A protein surface that mixes exposed hydrocarbon with polar and charged groups poses a chemical problem: a binder must shield the greasy parts from water without burying a polar group that has no partner. The site here is such a surface, a largely helical patch on N-alpha-acetyltransferase 60 from Agaricineae, and the binder is a 63-residue miniprotein. Nothing has been measured, and every structure and effect below is a computed prediction.

Target sequence: MSRLDDILVQPLTSRDLPNVRDLHSKVLPVSYPPSFFLQLLVIPTRTCLIAYKRGHPKQPLGFISAAIQKPSVLKCLISGSSEDPPLVSSVPRDSDLSKPCLEILTLGVLPSYQQRGLARLLVQRMVDNLGGLCAMNSLVDGVLIYANVSTSNTQALTFYKRMGMVISSEVIKNLYRTLSYGSKDAYLVIGIL

Starting binder: MSSNRSEIDIDDLLYLLRNGRVYYIDDERIPFRPEEDAFRFKLEDDDAVYVYYPDDDRIYRYD

A model of the two together, with the target as the first chain:
């Protein structure tokens, strides 16, 4: 906590967009079009949280963007990624799949602020924000979360494992069409937090 | 809807947004096609209504 005591996490506003778009391009290999950021502002089920250093509101240090998804979306991803019986044992319980879930769309931290727990803080704040925004996720068993992670992004895969999430055995081919570096293939990462 | 409609460039809209807030509205004066996902909103200090159609990646301004 003392490493993060000068960090503020706040919802994205339109004033943040130029700096947040810039940070996305610096820390992620995927090129995000203008419509991606418009959607974060105008689609009610999409949310973006930005981390700033106290007293420096124009210098974002990290971000998380996420979407509240219908239960059927994750069910389709699990079924489509593998149809063989072994994945039945790894499927979340049916009661978990009947609730809305959180898709992490982007998660990034400025390299000079990595290894301080900021990514974990951002994920936890997004989970809290979902609970405050959606009474359906009000409680008791945590929030079902998933993300697509490039197969070459070992840092992100390690991070999600340490958060308690499970990485799919199957690879989603060519998920990332505009990737400037790294693998266009992805793993599905799933957990309840 | 009988009001004027013009298509807006998304980058131009993002520029306008950098100085204002977005308010979600459900306004019956705006044509709604139930088979299309659409997001209707207003900007601070702007009487116009904006409608974003994510499937087409198009946005319209209605006066």
């Amino acid at each position: 906590m003392s490493r993060l005591d000068d960090i503020l996490v706040q919802p994205l506003t339109s004033r943040d967009l130029p700096n947040v778009r810039d940070l996305h391009s610096k820390v992620l290999p995927v090129s995000y079009p203008p419509s991606f950021f418009l959607q974060l502002l105008v689609i009610p089920t999409r949310t973006c949280l930005i981390a700033y250093k106290r007293g420096h509101p124009k210098q974002p240090l990290g971000f998380i963007s996420a979407a509240i998804q219908k239960p059927s979306v994750l069910k389709c991803l699990i079924s489509g990624s593998s149809e063989d019986p072994p994945l039945v044992s790894s499927v979340p319980r049916d009661s978990d799949l009947s609730k809305p879930c959180l898709e992490i769309l982007t998660l990034g931290v400025l390299p000079s602020y990595q290894q301080r727990g900021l990514a974990r803080l951002l994920v936890q704040r997004m989970v809290d924000n979902l609970g405050g925004l959606c009474a359906m996720n009000s409680l008791v068993d945590g929030v079902l979360i998933y993300a697509n992670v490039s197969t070459s992004n070992t840092q992100a895969l390690t991070f999600y494992k340490r958060m308690g999430m499970v990485i799919s055995s199957e690879v989603i081919k060519n998920l990332y069409r505009t990737l400037s570096y790294g693998s266009k293939d992805a793993y599905l990462v799933i957990g309840i937090l | 809807m009988s009001s004027n409609r013009s298509e807006i460039d998304i980058d131009d809209l993002l520029y306008l947004l950098r100085n204002g807030r977005v308010y979600y509205i459900d306004d019956e004066r705006i044509p709604f096609r139930p088979e299309e996902d659409a997001f209707r909103f207003k900007l601070e200090d702007d009487d116009a209504v904006y409608v974003y159609y994510p499937d087409d990646d198009r946005i319209y301004r209605y006066d």

In the starting model, the binder's first helix lays Ile10, Leu13 and Leu14 against the target's Leu38, while its Asp11 forms a salt bridge with the target's Arg21. The binder's strands add Phe39, Phe41 and Tyr52, which meet the target between Leu38 and Pro44. Each mutant is compared with the parent, the best design so far.

### Positions 14 and 17

Leucine 14 to proline with leucine 17 to phenylalanine: a worse predicted binder. In the parent, Leu14 rests on the target's Pro34 and Leu38, and the binder's Leu17 makes a backbone hydrogen bond to the target's Ser14. The mutant has no reliable pose. Proline lacks the amide hydrogen a helix needs, so it may distort this segment.

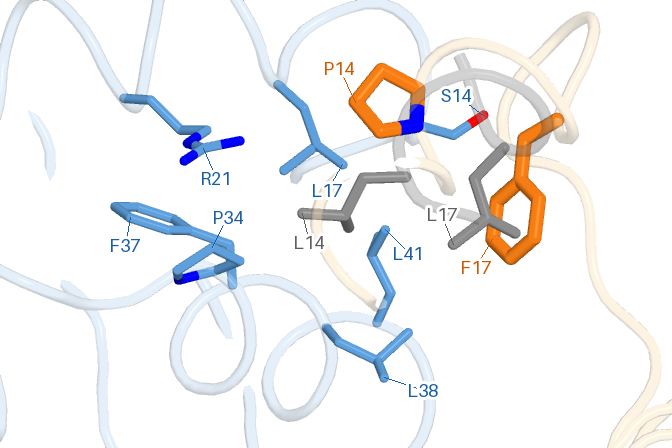
Pro14 and Phe17, overlaid on the parent's pose near the target's Ser14, Pro34 and Leu38, with old side chains gray, new ones orange and target residues blue. In every panel, a dashed line is a polar contact in that particular model; the discussion ignores those that don't recur across predictions.

### Positions 24 and 41

As I read the prediction, tyrosine 24 to methionine with phenylalanine 41 to lysine is a loss for binding. The parent's rings cover the target's Pro44 and Val42, respectively. The mutant cannot be placed with confidence, perhaps because lysine brings a charge to a nonpolar contact.

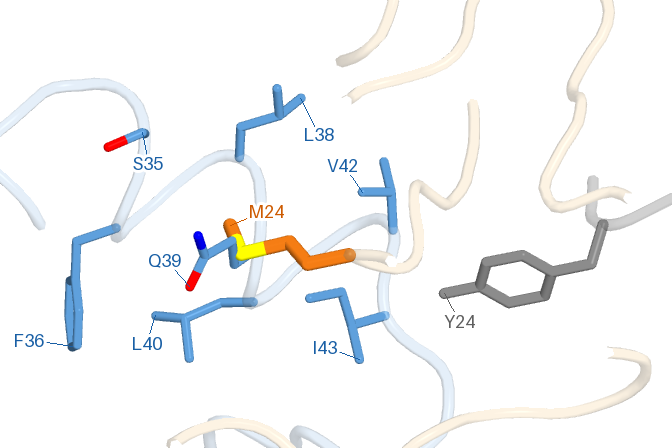
Tyrosine 24 to methionine, overlaid on the parent's pose, with the target's Leu38, Val42 and Ile43.

### Positions 13 and 39

Leucine 13 to isoleucine with phenylalanine 39 to tyrosine seems not to matter for predicted binding. Ile13 only grazes the target's Leu38, while Tyr39 keeps the ring's contact with the target's Ile43 and Pro44. Both changes largely preserve size and character. The parent stays.

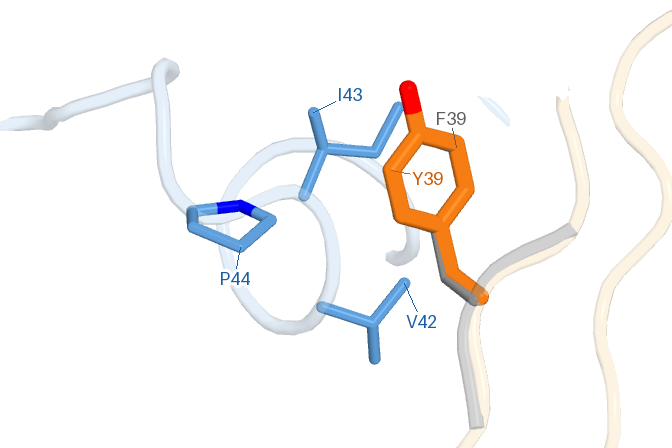
Phenylalanine 39 to tyrosine beside the target's Val42, Ile43 and Pro44.

### Positions 13, 14 and 17

If we change leucine 13 to valine, leucine 14 to arginine and leucine 17 to asparagine, binding is expected to be poorer. No dependable pose emerges. Shortening one leucine and making the others polar probably strips the helix of the greasy face that covers the target's Leu38.

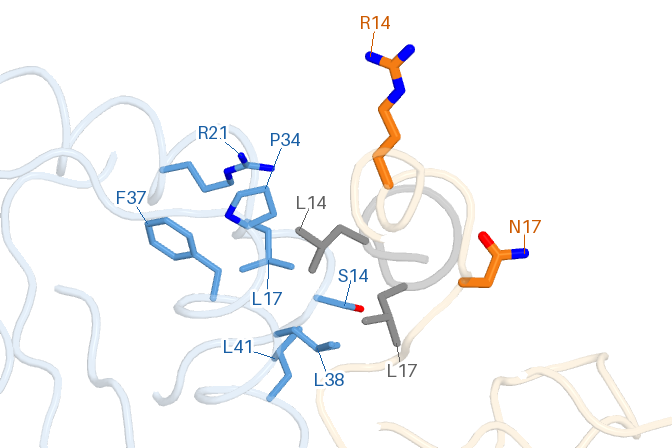
Arg14 and Asn17, overlaid on the parent's pose near the target's Ser14, Pro34 and Leu38.

### Positions 18 and 19

Arginine 18 to alanine with asparagine 19 to phenylalanine: a better predicted binder. Arg18 only brushes the target's Ser14, Arg15 and Pro18, whereas Ala18 sits against Pro18. A methyl group may fit better here, and it removes a positive charge near the target's Arg15. Position 19 makes no lasting contact either way. Elsewhere, Leu14 reaches the target's Leu17, and the binder's Arg29 engages the target's Val42 and Leu41 backbone. This mutant becomes the parent.

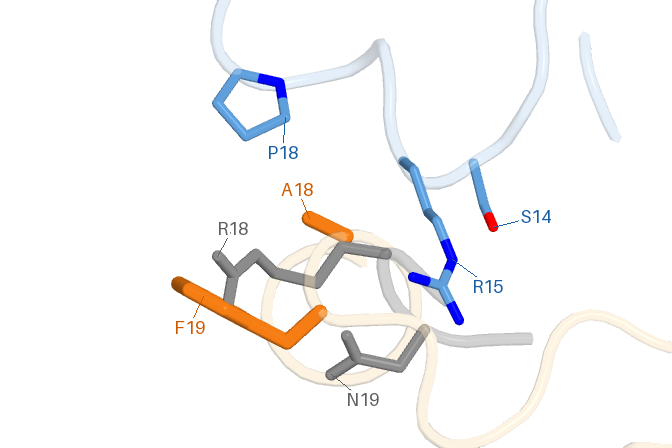
Arginine 18 to alanine and asparagine 19 to phenylalanine, with the target's Ser14, Arg15 and Pro18.

### Positions 19 and 54

To my eye, phenylalanine 19 to methionine with proline 54 to leucine is a large predicted gain. Leu54 lies against the target's Gln39, which proline hardly reaches, and Met19 skims the target's Arg15. The binder's Leu13, Tyr23 and Tyr52 gain contacts with the target's Leu38, Leu41 and Ser35, respectively, while Arg29 lets go. The benefit may come from this broader resettling. Both changes are carried forward.

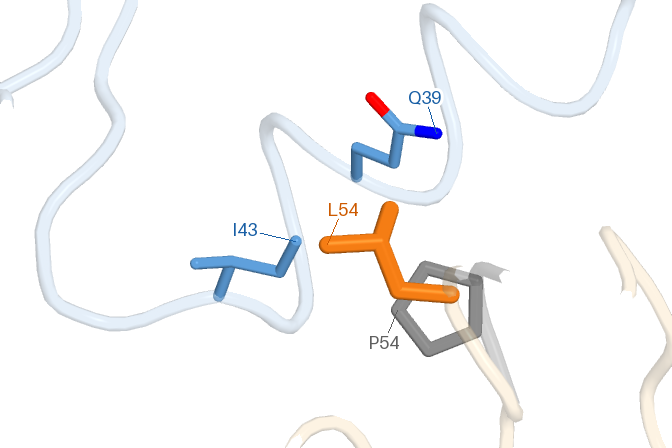
Proline 54 to leucine beside the target's Gln39 and Ile43.

### Positions 10 and 25

Isoleucine 10 to leucine with isoleucine 25 to valine appears to hurt predicted binding badly. Ile10 spans the target's Pro34, Ser35 and Leu38, but Leu10 keeps only Ser35. The shorter Val25 loses the target's Val42. Moving a branch or removing a methyl group is evidently enough to open a contact.

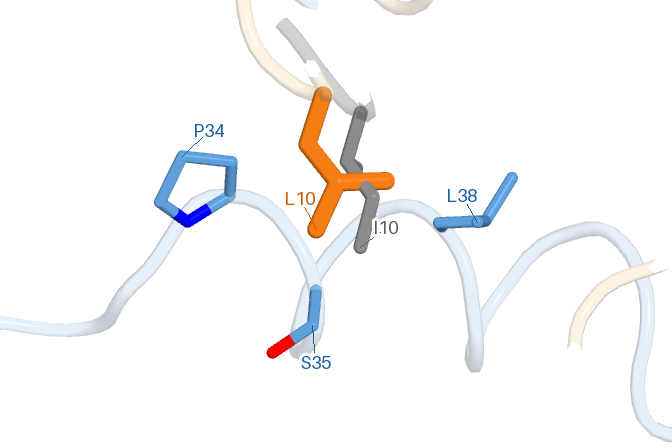
Isoleucine 10 to leucine, with the target's Pro34, Ser35 and Leu38.

### Positions 11 and 41

With aspartate 11 to glutamate and phenylalanine 41 to tyrosine, binding is expected to weaken. Glu11 retains the salt bridge to the target's Arg21 and the contact with its Pro34. Tyr41, however, leaves the target's Val42, as does the binder's Ile25. The added hydroxyl may suit that nonpolar spot poorly.

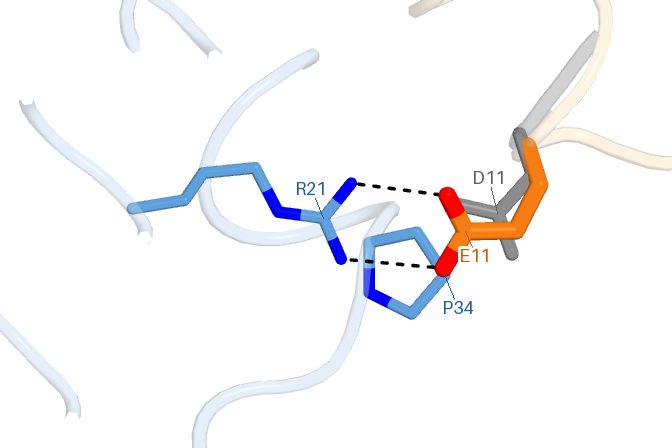
Aspartate 11 to glutamate beside the target's Arg21 and Pro34.

### Positions 10 and 18

Isoleucine 10 to tryptophan with alanine 18 to glycine: a far worse predicted binder. Trp10 touches the same target residues as isoleucine, but Asp11 loses its salt bridge and Leu14 leaves the target's Leu38, suggesting that the bulky ring displaces the helix. Gly18 only grazes the target's Pro18, and glycine also tends to loosen helices.

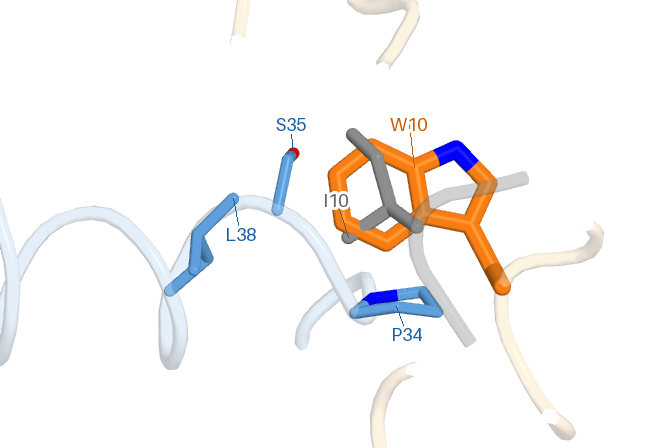
Isoleucine 10 to tryptophan, with the target's Pro34, Ser35 and Leu38.

### Positions 54 and 59

I read leucine 54 to proline with isoleucine 59 to valine as neutral for predicted binding. Pro54 gives up the target's Gln39, and position 59 skims the target's Leu38 before and after. Leu54 alone therefore seems unlikely to explain the earlier large gain, which may owe more to position 19. The parent is kept.

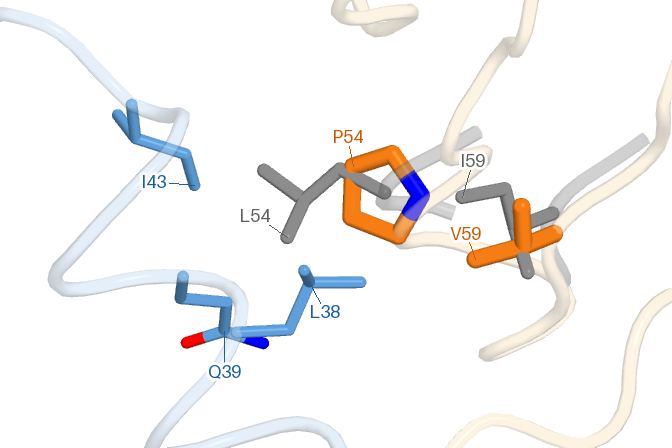
Leucine 54 to proline and isoleucine 59 to valine, with the target's Leu38, Gln39 and Ile43.

### Positions 14 and 23, charged side chains

Leucine 14 to lysine with tyrosine 23 to glutamate seems to damage predicted binding severely. In the parent, Leu14 lies among the target's Leu17, Pro34 and Leu38, and Tyr23 covers the target's Leu41. The mutant finds no trustworthy pose, plausibly because taking charges out of water to face hydrocarbon is costly.

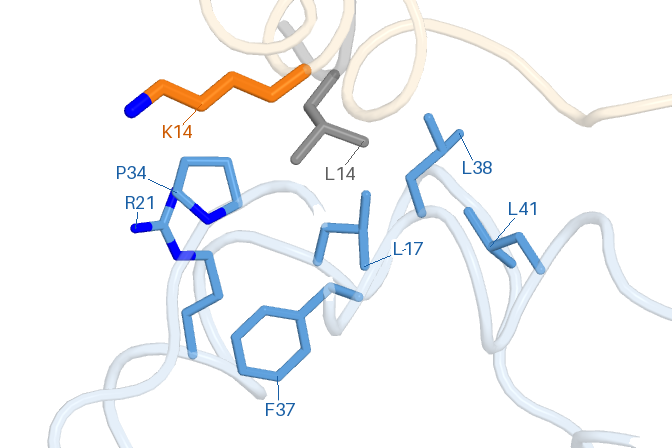
Leucine 14 to lysine, overlaid on the parent's pose among the target's Leu17, Pro34 and Leu38.

### Positions 14 and 23, aliphatic side chains

If we instead change leucine 14 to valine and tyrosine 23 to leucine, binding is likely to be much poorer in the model. Val14 reaches only the target's Pro34, and Leu23 shifts from the target's Leu41 to its Val42. Asp11's salt bridge also disappears. Position 14 apparently needs reach as well as nonpolar character.

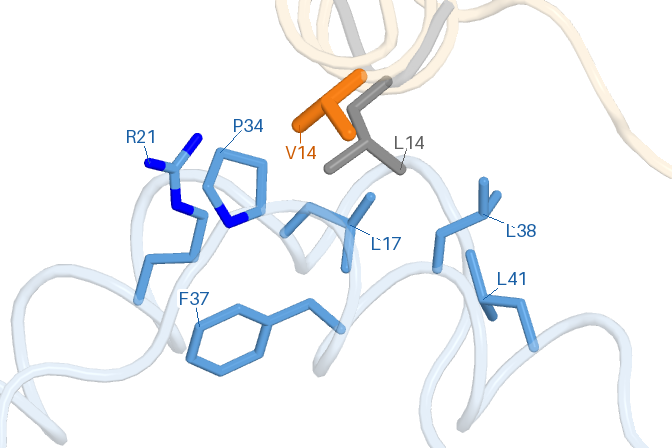
Leucine 14 to valine among the target's Leu17, Pro34 and Leu38.

### Positions 20, 39 and 57

Glycine 20 to glutamate, phenylalanine 39 to leucine and aspartate 57 to leucine: a much worse predicted binder. Leu57 cannot make aspartate's hydrogen bond to the target's Ser35, and Leu39 trades the target's Pro44 for Val42. Glu20 brushes the target's Arg15 without forming a salt bridge, and may strain a loop that glycine accommodates easily. Any of these could contribute.

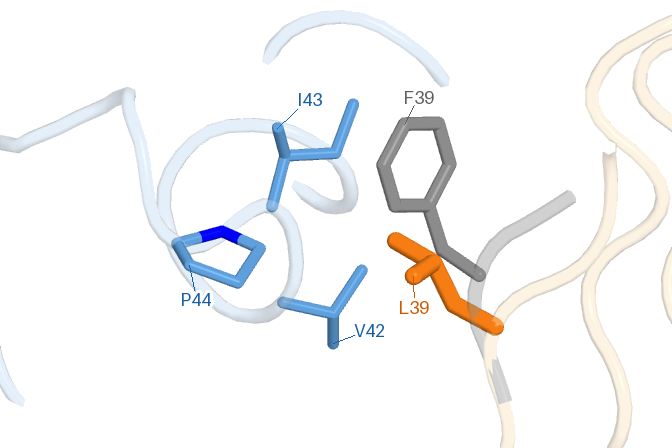
Phenylalanine 39 to leucine beside the target's Val42, Ile43 and Pro44.

### Positions 18 and 43

As I see it, alanine 18 to arginine with leucine 43 to phenylalanine is a large predicted loss. Arg18 still meets the target's Pro18, and the binder's position 43 stays clear of the interface, though Tyr23 loses the target's Leu41. The contacts explain little, but repulsion from the target's Arg15 would fit the earlier result at position 18.

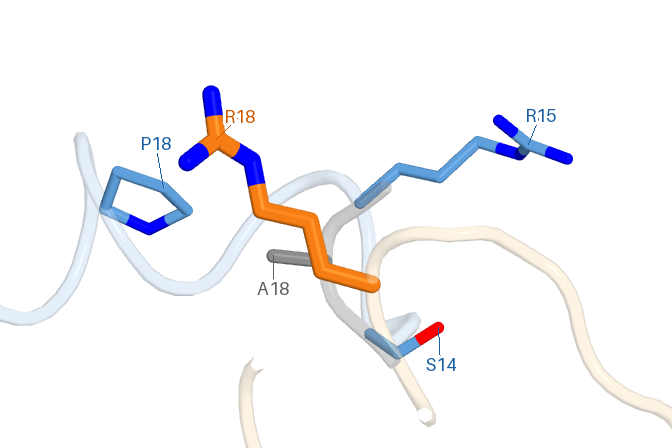
Alanine 18 to arginine, with the target's Ser14, Arg15 and Pro18.

### Positions 24, 34 and 63

Tyrosine 24 to glutamine, proline 34 to isoleucine and aspartate 63 to serine together seem to help predicted binding. None of these positions holds a steady contact in the parent. Now Ile34 nestles against the target's Val42 and Ile43 and forms a backbone-to-backbone hydrogen bond with Val42. Unlike proline, it has an amide hydrogen to donate, making it the likeliest contributor, although it is not tested alone.

Leu14 also gains the target's Arg21 and Phe37, while the binder's Tyr23, Ile25 and Phe39 lose contacts. This mutant becomes the parent.

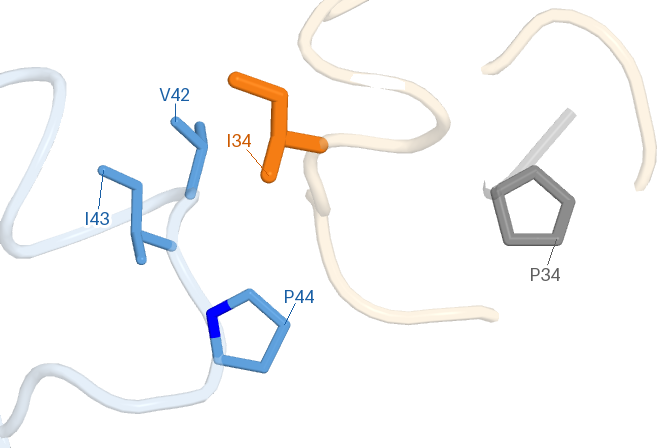
Proline 34 to isoleucine, with the old binder overlaid on the new pose beside the target's Val42, Ile43 and Pro44.

### Positions 19, 30 and 48

If we change methionine 19 to serine, isoleucine 30 to valine and alanine 48 to isoleucine, binding is expected to be poorer. None has a steady target contact before or after, yet Leu14 loses the target's Leu17 and Phe37. The effect is presumably indirect, perhaps because serine supports a helix less well than methionine.

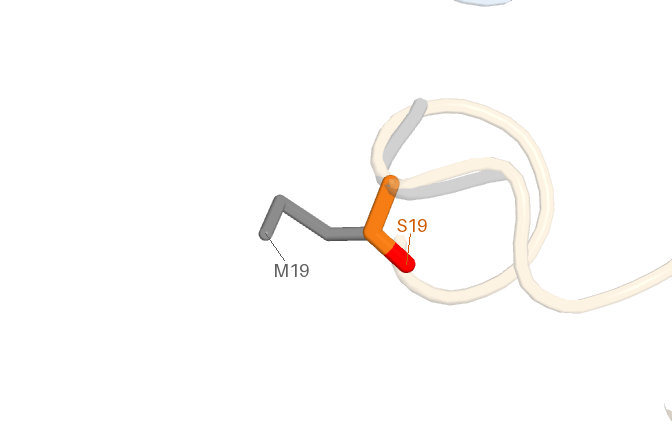
Methionine 19 to serine, with no target residue close enough to be drawn.

### Positions 9 and 19

Aspartate 9 to proline with methionine 19 to serine: a far worse predicted binder. Neither position engages the target, but the pose shifts and Leu14 loses the target's Leu17, Arg21 and Phe37. Aspartate just before a helix often caps it, so both changes may unsettle the helix that presents Leu14.

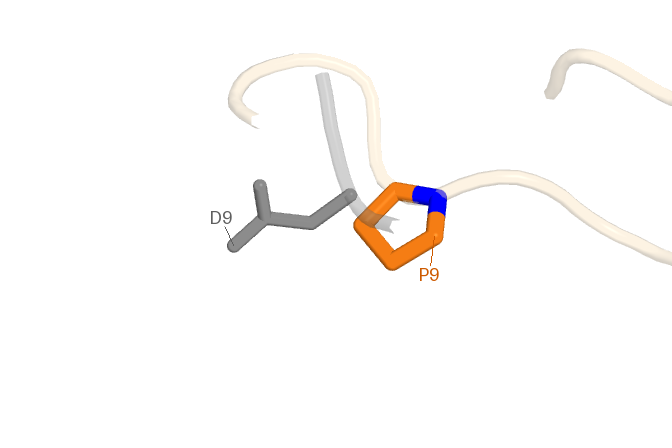
Aspartate 9 to proline, with no target residue close enough to be drawn.

### The resulting design

The best design carries Ala18, Met19, Gln24, Ile34, Leu54 and Ser63. It is predicted to bind far better than the starting design, with a confidently modelled interface.

Final binder: MSSNRSEIDIDDLLYLLAMGRVYQIDDERIPFRIEEDAFRFKLEDDDAVYVYYLDDDRIYRYS

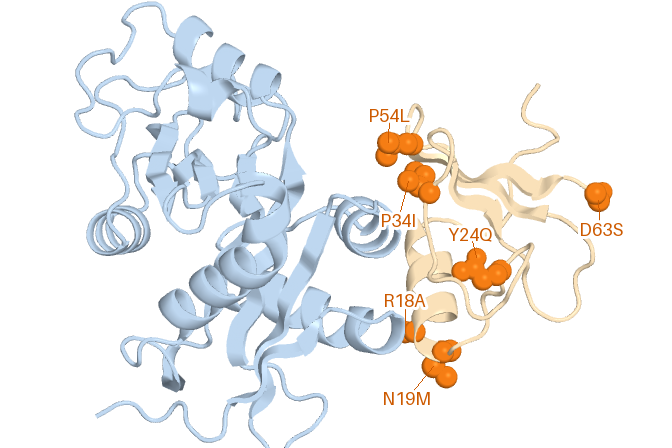
The whole final complex, with the target pale blue, the binder pale orange and side chains that differ from the start as orange spheres.

### What this target wants

Because the changes come in groups, preferences at single positions are inferences. The predictions favor a helix with a well-fitted nonpolar face: isoleucine at 10, leucine at 14 and an aliphatic residue at 13, gathered around the target's Pro34 and Leu38. Alongside them, they favor an acid at 11 for the target's Arg21, leucine at 17 with its backbone bonded to the target's Ser14, and alanine at 18 against the target's Pro18.

Beyond the helix, they favor isoleucine at 34 for the target's Val42 and Ile43, an aromatic ring at 39 and phenylalanine at 41. The binder's Tyr52 and Asp57 supply hydrogen bonds to the target's Gln39 and Ser35, while Leu54 appears dispensable.

The models argue against charge, proline or a shorter side chain at 14, reshaping position 10, glycine or arginine at 18, and polar groups at 41. They also favor keeping Asp9 and Met19, which may support the helix without gripping the target themselves.